# Tuning a minibinder against a Ciona glutathione transferase

Target, a glutathione transferase from Ciona: MSKTVLHYLDGRGRAEKIRWMLAACGIDYDENFSHGKEDFQKRVDDGLFLFKQIPMLEIDGIKIVQTGAILRYLGHKGKLMGDNPKEGAMIDMYTDGLIDMSVPGMIYIFQPKDEIDAFWTTNKEKLNNKYFQVFEKILETNQSTFLVGNRQSMADIILIETLVNYIDIEQDILANYPNLTAFMKQQGTIPWVSKFMQPGSKRKPFPGAKYAATVQEIFF

Starting binder: MTYEEVVAELESLAARFTEASKGPELSPEAESIGAKLKALAKKTEKRIPRVAARYAASGSADDEEELRSLEKAVDHSYSDMLHVAFNIPM

Folding the sequences together gives this model.
């Protein structure tokens, strides 16, 4: 059997989108968490991580770094890249936008306690103006709960993961976005999505103090 | 060191760490500064329970200011370290 191993931290970070895509593809995998700064540095020195980077995915006898590259590989493997090159380009463009969109949510817990509310107020306004309104309009125009075409694609899966993070921060964040709300409801009826959302899956919890401590231990 | 001196040193180390960490990799200089920042932040964090107990007993404005200043400085130091860690290519 070929071994599939995801190398990262025990937390969402840049790897959670990869976990969602592995689930979409029905791929079983092991996780290899870095165990402090010296262990991580030894693996880097041994050449395990091209460009000295995690996340890294071992799959099908290859080792891939860069989240975007890993997602596209899984997208092709799971036939989640659309039915033609134009659909593939749109899926790729939306996924790259969603990676950008996710940054404020990933660093939310890193904010000092006396600045986190102001951080969120400012970034929520930017998210509404640049991203929520845009994806809301795309779904409205398509009259569909798929961003591209007539079936679930990588773009939909990455949108789900992105919205899960923001809903974890603010439960009613989608209150003004009926098409994004309908998207989450409809996507949640897909059997593998429903299963992955349940306790016991490899989905990571919302990052808290334990995750912040894990990051500190590995990189400082 | 007085608590004011500790807060000032944490702020100085954090600013120097952030500046030294602007490159695509964490330089030996940045690693050295980061180690000092981590060490002082941890030492300061260990001081906080005793300051909190003194404030709880006294209720004084001076003890409250010391407690709040140390808590803020430690929290901001960890925040700066986490932001740098996030920007290291991974």
């Amino acid at each position: 059997m070929s071994k599939t191993v995801l190398h990262y931290l025990d937390g969402r970070g840049r790897a959670e989108k990869i976990r969602w895509m592995l689930a979409a593809c029905g791929i079983d995998y092991d996780e290899n968490f870095s165990h402090g700064k010296e262990d991580f540095q030894k693996r880097v020195d041994d050449g395990l991580f091209l460009f000295k980077q995690i996340p890294m995915l071992e799959i099908d006898g290859i080792k891939i770094v860069q989240t975007g590259a890993i997602l596209r590989y899984l997208g092709h493997k799971g036939k989640l890249m659309g039915d033609n090159p134009k659909e593939g380009a749109m899926i790729d463009m939306y996924t790259d936008g969603l990676i950008d969109m996710s940054v404020p949510g990933m660093i939310y817990i890193f904010q000092p306690k006396d600045e986190i509310d102001a951080f969120w107020t400012t970034n929520k306004e930017k998210l509404n103006n640049k991203y929520f309104q845009v994806f809301e309009k795309i779904l409205e125009t398509n009259q569909s709960t798929f961003l591209v075409g007539n079936r679930q694609s990588m773009a939909d899966i990455i949108l789900i993961e992105t919205l899960v993070n923001y809903i974890d921060i603010e439960q009613d964040i989608l209150a003004n976005y009926p098409n994004l709300t309908a998207f989450m409801k409809q996507q949640g009826t897909i059997p593998w999505v429903s299963k992955f959302m349940q306790p016991g899956s490899k989905r990571k919890p919302f990052p808290g103090a334990k995750y912040a401590a894990t990051v500190q231990e590995i990189f400082f | 060191m007085t608590y004011e001196e500790v807060v000032a040193e944490l702020e100085s180390l954090a600013a120097r760490f952030t500046e030294a960490s602007k490159g695509p990799e964490l330089s030996p200089e940045a690693e050295s500064i980061g180690a000092k920042l981590k060490a002082l932040a941890k030492k300061t964090e260990k001081r906080i329970p005793r300051v909190a107990a003194r404030y709880a007993a006294s209720g004084s404005a001076d003890d409250e200011e010391e407690l709040r200043s140390l808590e803020k400085a430690v929290d901001h130091s960890y925040s700066d370290m986490l932001h740098v860690a996030f920007n290291i290519p991974m």

All structures and binding outcomes here are computational predictions, not measurements.

## 1. D75N

Predicted affinity after D75N stands far below that of the starting binder, our first template. Binder D75, on helix 3, lies against target loop residues P112 and K113 and hydrogen-bonds to the K113 backbone. It also sits near target D114, so removing its charge might look helpful. Yet the mutant cannot be placed reliably on the target, and the contacts don't explain why.

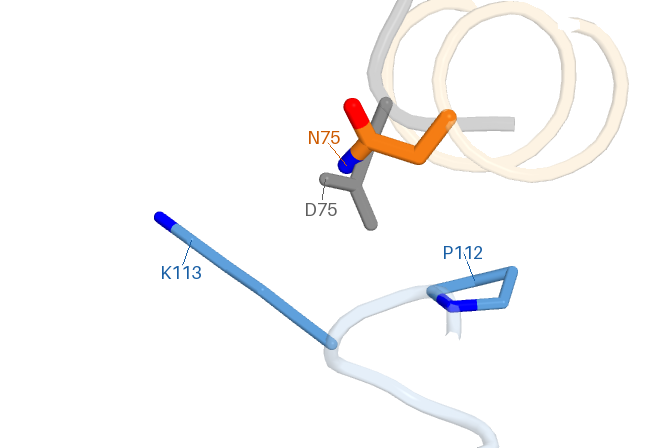
D75N beside target P112 and K113, with the old side chain gray, the new one orange and target residues blue. These views use one predicted model apiece and draw its polar contacts as dashes; the text goes by what most predictions agree on, which may be fewer bonds.

## 2. M90I

Should M90I be adopted, the target is expected to be held about as tightly as before. M90, the binder's last residue, touches target F219. Isoleucine keeps that contact, reaches target I54 and makes a backbone hydrogen bond to target R14. Either hydrophobic side chain apparently serves, and the template keeps M90.

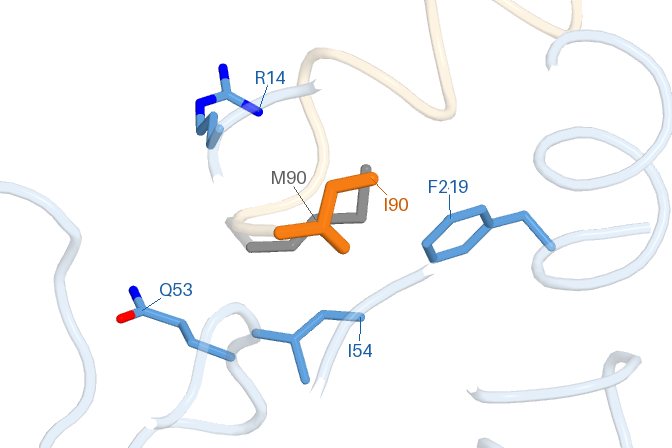
M90I with target R14, Q53, I54 and F219.

## 3. V84T, A85L and F86S

The computed result for V84T, A85L and F86S is far weaker binding. On the template's helix 3, V84 touches target F220, A85 touches target F219 and F220, and F86 nestles among target R14, V103, M106, I107 and F110.

The mutant has no dependable binding geometry and is dropped. A small polar serine probably suits that largely hydrophobic patch poorly, but the added polarity at 84 or bulk at 85 could also hurt.

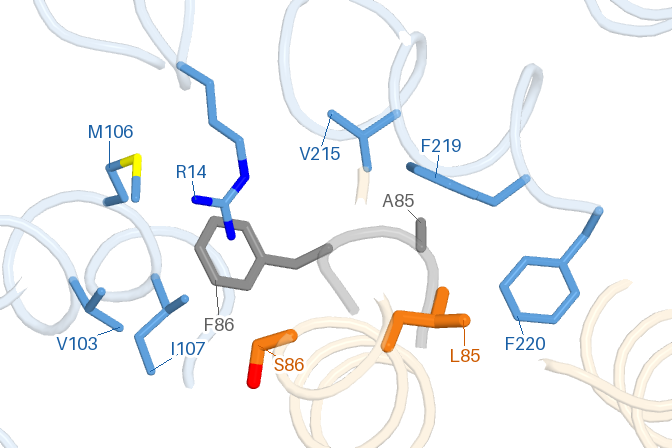
F86S and A85L with target R14, M106, I107, F219 and F220.

## 4. E31M

The E31M mutant is predicted to be about as good a binder as the template. Binder E31, on helix 2, only grazes target K37, and methionine makes no lasting contact. The opposite charges were probably contributing little. E31 stays.

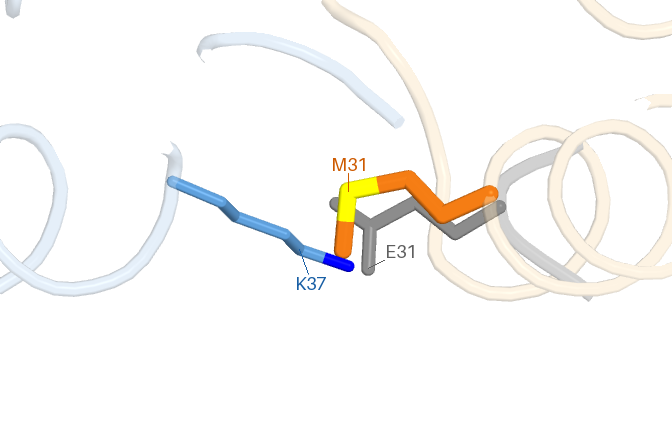
E31M with target K37.

## 5. E25K, K38T and F86I

With E25K, K38T and F86I, the binder's modelled hold on the target loosens sharply. In the template, loop residue E25 forms a salt bridge with target K52, while K38 on helix 2 lies along target F220 and hydrogen-bonds to its backbone.

No trustworthy complex emerges, and each substitution is a suspect. E25K reverses a paired charge, threonine lacks lysine's reach, and isoleucine cannot supply the aromatic face of binder F86. None is kept.

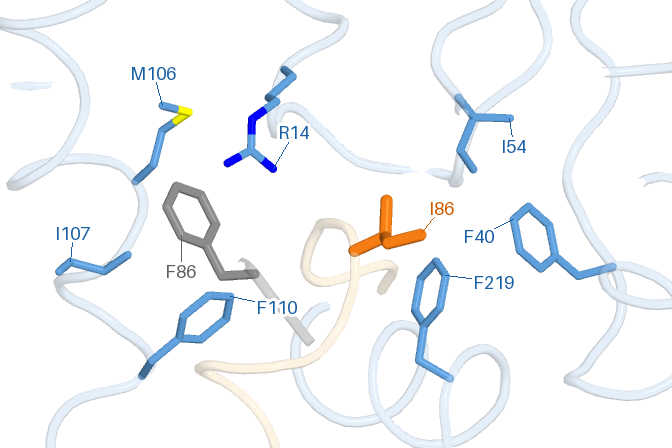
F86I, with the mutant laid onto the template's pose, near target R14, M106, I107 and F110.

## 6. I88Q

Introducing I88Q greatly decreases predicted affinity. Binder I88, late in helix 3, has no consistent target contact, yet the glutamine mutant's placement becomes uncertain. The contacts don't account for this, though isoleucine may help organize the binder's own C-terminal end. I88 stays.

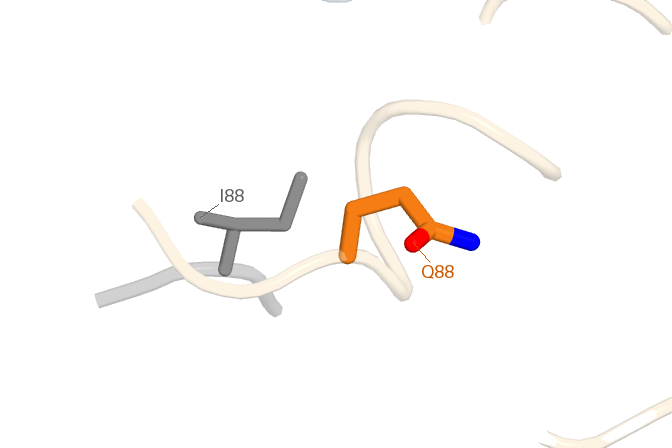
I88Q, with no target residue close enough to be drawn.

## 7. L82N

Predicted affinity after L82N stands above the template's. Binder L82, on helix 3, touches target F110, A212, V215 and Q216, whereas asparagine touches only F110 and Q216.

The gain therefore isn't explained by more packing. One possibility is that a compact amide suits the spot beside polar target Q216 better than a hydrocarbon does. This mutant becomes the template.

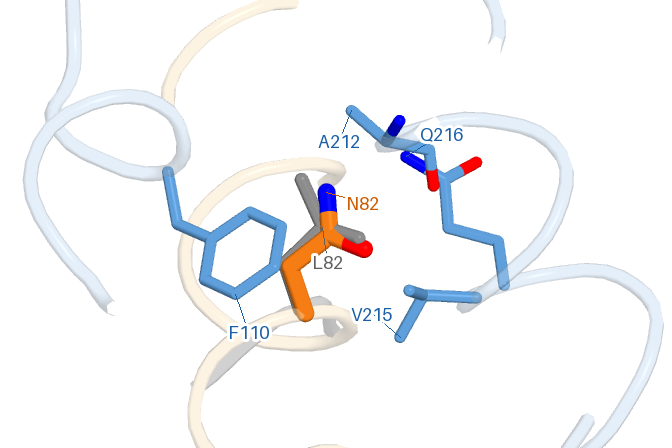
L82N with target F110, A212, V215 and Q216.

## 8. F17L, S79V and M90G

Should F17L, S79V and M90G be adopted, the target is expected to be held far more weakly. Binder F17, on helix 1, rests against target F220. Binder S79, on helix 3, touches target P112 and hydrogen-bonds to the backbone of target F110.

The mutant finds no convincing fit. It gives up a ring at 17, a hydroxyl at 79 and the side chain at 90 that met target F219, and any of these losses could matter. The template is unchanged.

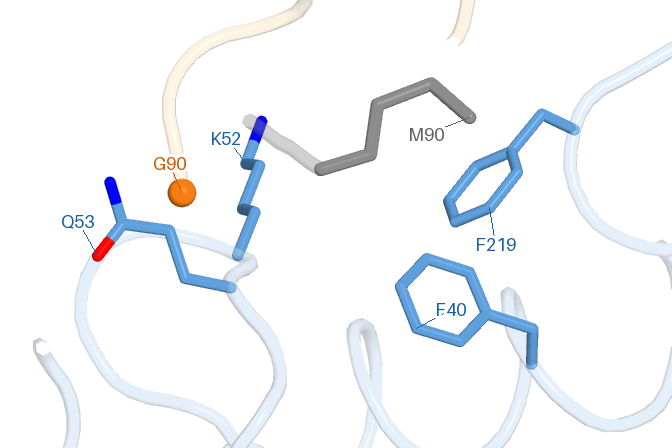
M90G, with the mutant laid onto the template's pose, near target F40, K52, Q53 and F219.

## 9. K72R, D80K and P89F

For K72R, D80K and P89F, computed binding is far tighter. All three lie on helix 3. Binder R72 keeps the salt bridge that lysine made with target D114, and position 80 has no stable target contact before or after.

The visible change is at 89. Proline touched target Q53, while phenylalanine meets target F40 and F219 and forms a backbone-to-backbone hydrogen bond with target I54. Replacing proline frees a backbone NH and relaxes the chain's geometry, and the new ring has aromatic neighbours. Elsewhere, binder M81, N82 and H83 gain contacts with target Q216, V215 and Q111, respectively.

P89F is a plausible contributor, but no mutant isolates it. All three substitutions enter the template.

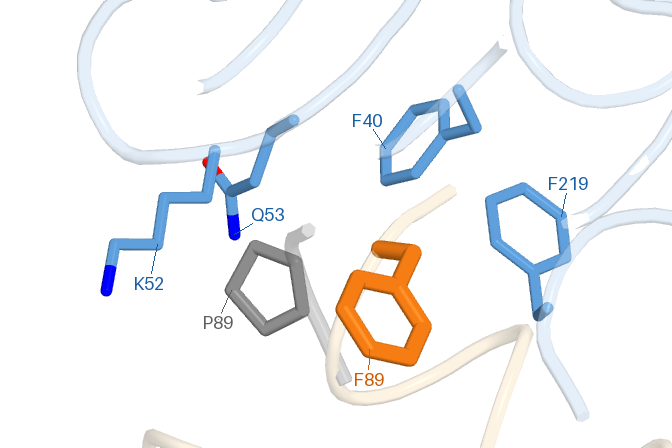
P89F with target F40, K52, Q53 and F219.

## 10. D75F, N82Y and M90Y

With D75F, N82Y and M90Y, the predicted grip on the target loosens greatly. In the current template, D75 hydrogen-bonds to the backbone of target K113, N82 hydrogen-bonds to target Q216, and M90 lies against target V215 and F219.

Large rings at these positions could disrupt the polar contacts or crowd the interface, but the mutant's binding mode is too uncertain to tell. It is discarded.

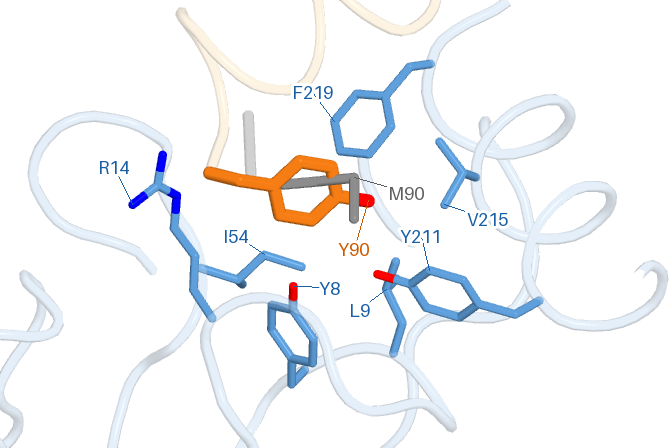
M90Y with target Y8, L9, R14, I54, V215 and F219.

## 11. M90L

Introducing M90L leaves predicted affinity essentially unchanged. Leucine preserves methionine's contacts with target V215 and F219 and its backbone hydrogen bond to target R14, and it also reaches target Y8, L9 and I54. As with isoleucine, touching more of the target from the binder's tip brings no evident benefit, so M90 remains.

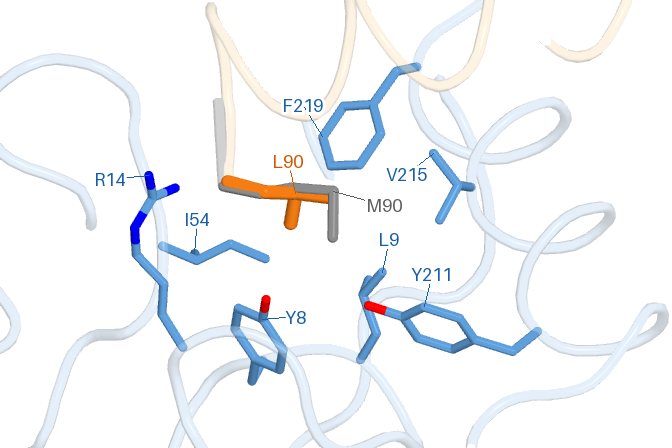
M90L with target Y8, L9, R14, I54, V215 and F219.

## 12. N82Y

Modelled affinity after N82Y alone falls below the template's. Tyrosine still touches target F110, but trades target V215 for A212 and loses the hydrogen bond to target Q216. A salt bridge from binder E25 to target K52 and a hydrogen bond from binder K42 to target Q216 appear, evidently without making up the loss.

Asparagine has now outperformed both leucine and tyrosine, suggesting that this site prefers a small polar group. N82 stays.

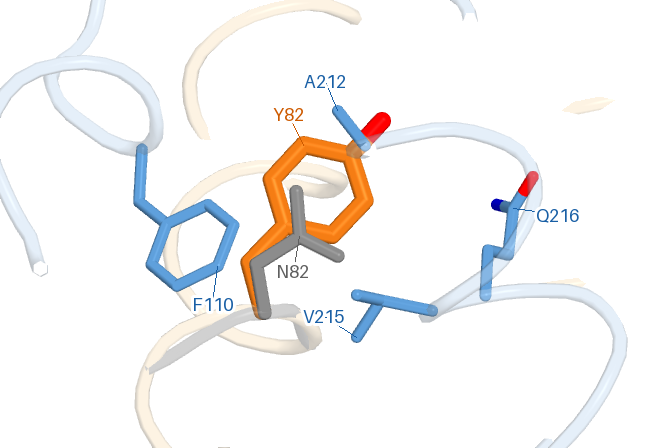
N82Y with target F110, A212, V215 and Q216.

## 13. F86K

Should F86K be adopted, the target is predicted to be held much more weakly. Binder F86 sits against target R14, M106, I107 and F110, with a backbone hydrogen bond to R14. The lysine mutant has no well-defined position on the target and is dropped.

This single substitution shows that position 86 matters in its own right. Lysine probably fares badly because it removes the ring and brings a positive charge into a hydrophobic patch beside an arginine.

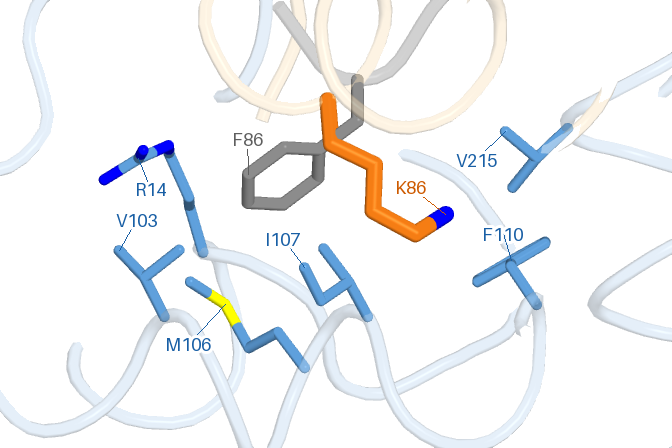
F86K with target R14, V103, M106, I107 and F110.

## 14. Y78S, M81W and F86V

Computed binding for Y78S, M81W and F86V, all on helix 3, is far weaker. Binder Y78 leaned on target Q216, which serine hardly reaches. Tryptophan at 81 keeps methionine's partners, target Q216 and F220.

Valine at 86 retains the backbone hydrogen bond to target R14, but its packing shrinks to target F110 alone. Binder N82 also loses its contact with target V215 and its hydrogen bond to Q216, and binder H83 no longer rests against target Q111. An underfilled pocket at 86 is a reasonable inference, although the other substitutions may share the blame. The template stands.

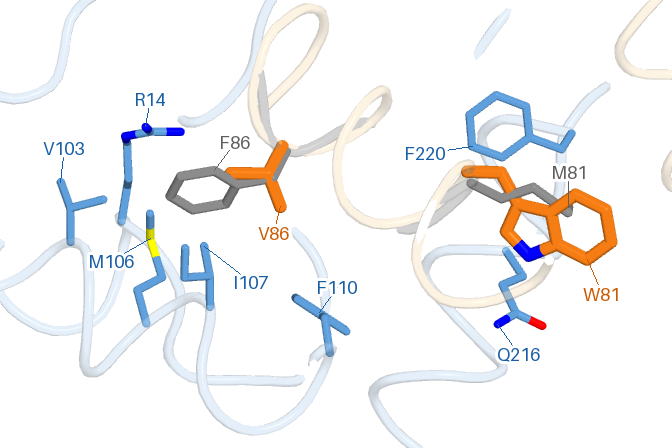
F86V and M81W with target R14, M106, I107, F110, Q216 and F220.

## 15. R72K, A85V and F89L

The mutant carrying R72K, A85V and F89L is predicted to be a worse binder than the template. Binder K72 still pairs with target D114, and V85 adds target V215 to alanine's contacts with F219 and F220. Binder L89 keeps target F40 and the backbone bond with target I54, but loses F219.

Nearby, binder F17 gains target F219, binder L26 shifts from target F220 to F219, and binder E25 pairs with target K52. Binder N82 and H83 lose their packing against target V215 and Q111. With so much moving, no single cause can be assigned, and nothing is carried forward.

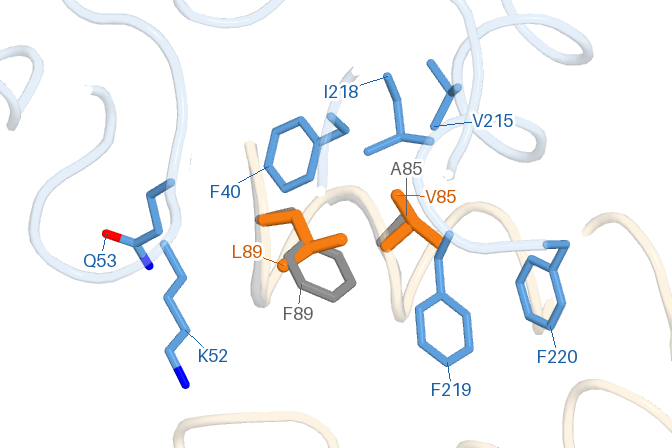
F89L and A85V with target F40, V215, F219 and F220.

## 16. F86W

With F86W, the binder's modelled hold on the target is about the same. Tryptophan covers target R14, M106, I107 and F110, just as phenylalanine does. The backbone hydrogen bond to R14 disappears, as does binder N82's contact with target V215, while binder E25 gains a salt bridge with target K52.

Aromatic coverage of this patch seems to matter more than that hydrogen bond. With no clear gain, the template keeps F86.

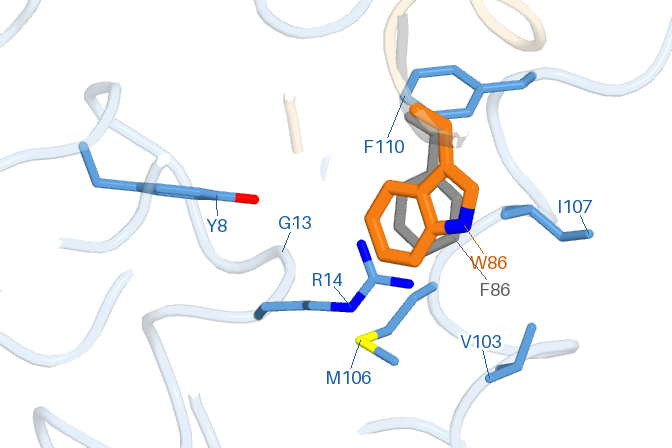
F86W with target R14, V103, M106, I107 and F110.

## 17. E25Q, L26M and F89L

Introducing E25Q, L26M and F89L decreases predicted affinity. In the binder's loop, Q25 loses glutamate's marginal contact with target K52, and M26 meets target F219 where leucine met F220. Binder L89 retains target F40, F219 and the backbone bond with I54. Binder M90 gains target Y8, while binder H83 loses its packing against target Q111.

These contacts offer no clear explanation. Both F89L mutants fare worse, hinting that a ring suits position 89 better, but both carry other substitutions. The template is retained.

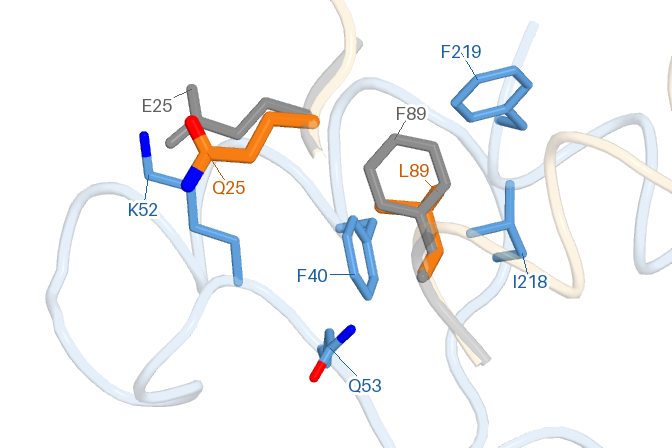
F89L and E25Q with target F40, K52, Q53 and F219.

## The final design and what the target wants

The best design overall is mutant 9, which carries K72R, D80K, L82N and P89F relative to the starting binder. It is predicted to bind far better than the start, with a confidently modelled interface.

Final binder: MTYEEVVAELESLAARFTEASKGPELSPEAESIGAKLKALAKKTEKRIPRVAARYAASGSADDEEELRSLERAVDHSYSKMNHVAFNIFM

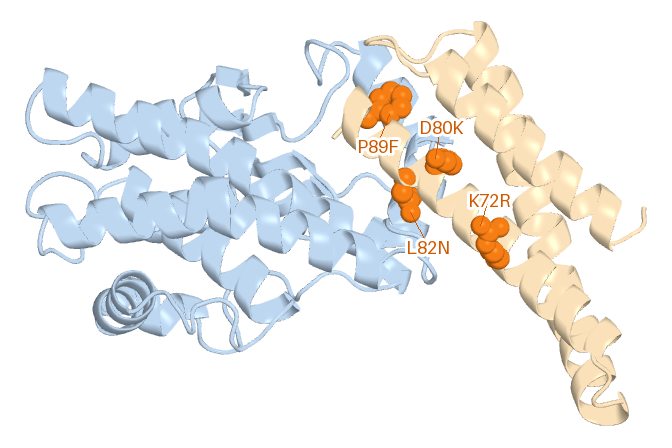
The whole final complex, with the target pale blue, the binder pale orange and side chains that differ from the start as orange spheres.

The predictions favor an interface carried by binder helix 3, with an aromatic residue at 86, either phenylalanine or tryptophan, against target R14, M106, I107 and F110. They also favor phenylalanine at binder 89, next to target F40 and F219, though that evidence comes only from combined substitutions. At binder 90, methionine, isoleucine and leucine all appear acceptable. Binder F17, L26, K38, M81, V84 and A85 surround target F220 in the final model, but their individual contributions are untested.

On the polar side, the predictions favor a compact asparagine at binder 82 beside target Q216, and aspartate at binder 75 against the target loop around K113. The best design also keeps a positive residue at 72 for target D114, along with hydrogen bonds from binder H76, S79 and H83 to target D114, the F110 backbone and Q111, respectively.

The substitutions to avoid on direct predicted evidence are D75N, N82Y, F86K and I88Q. Smaller non-aromatic residues at binder 86 and leucine at 89 also look unfavorable, although they were tried only alongside other changes.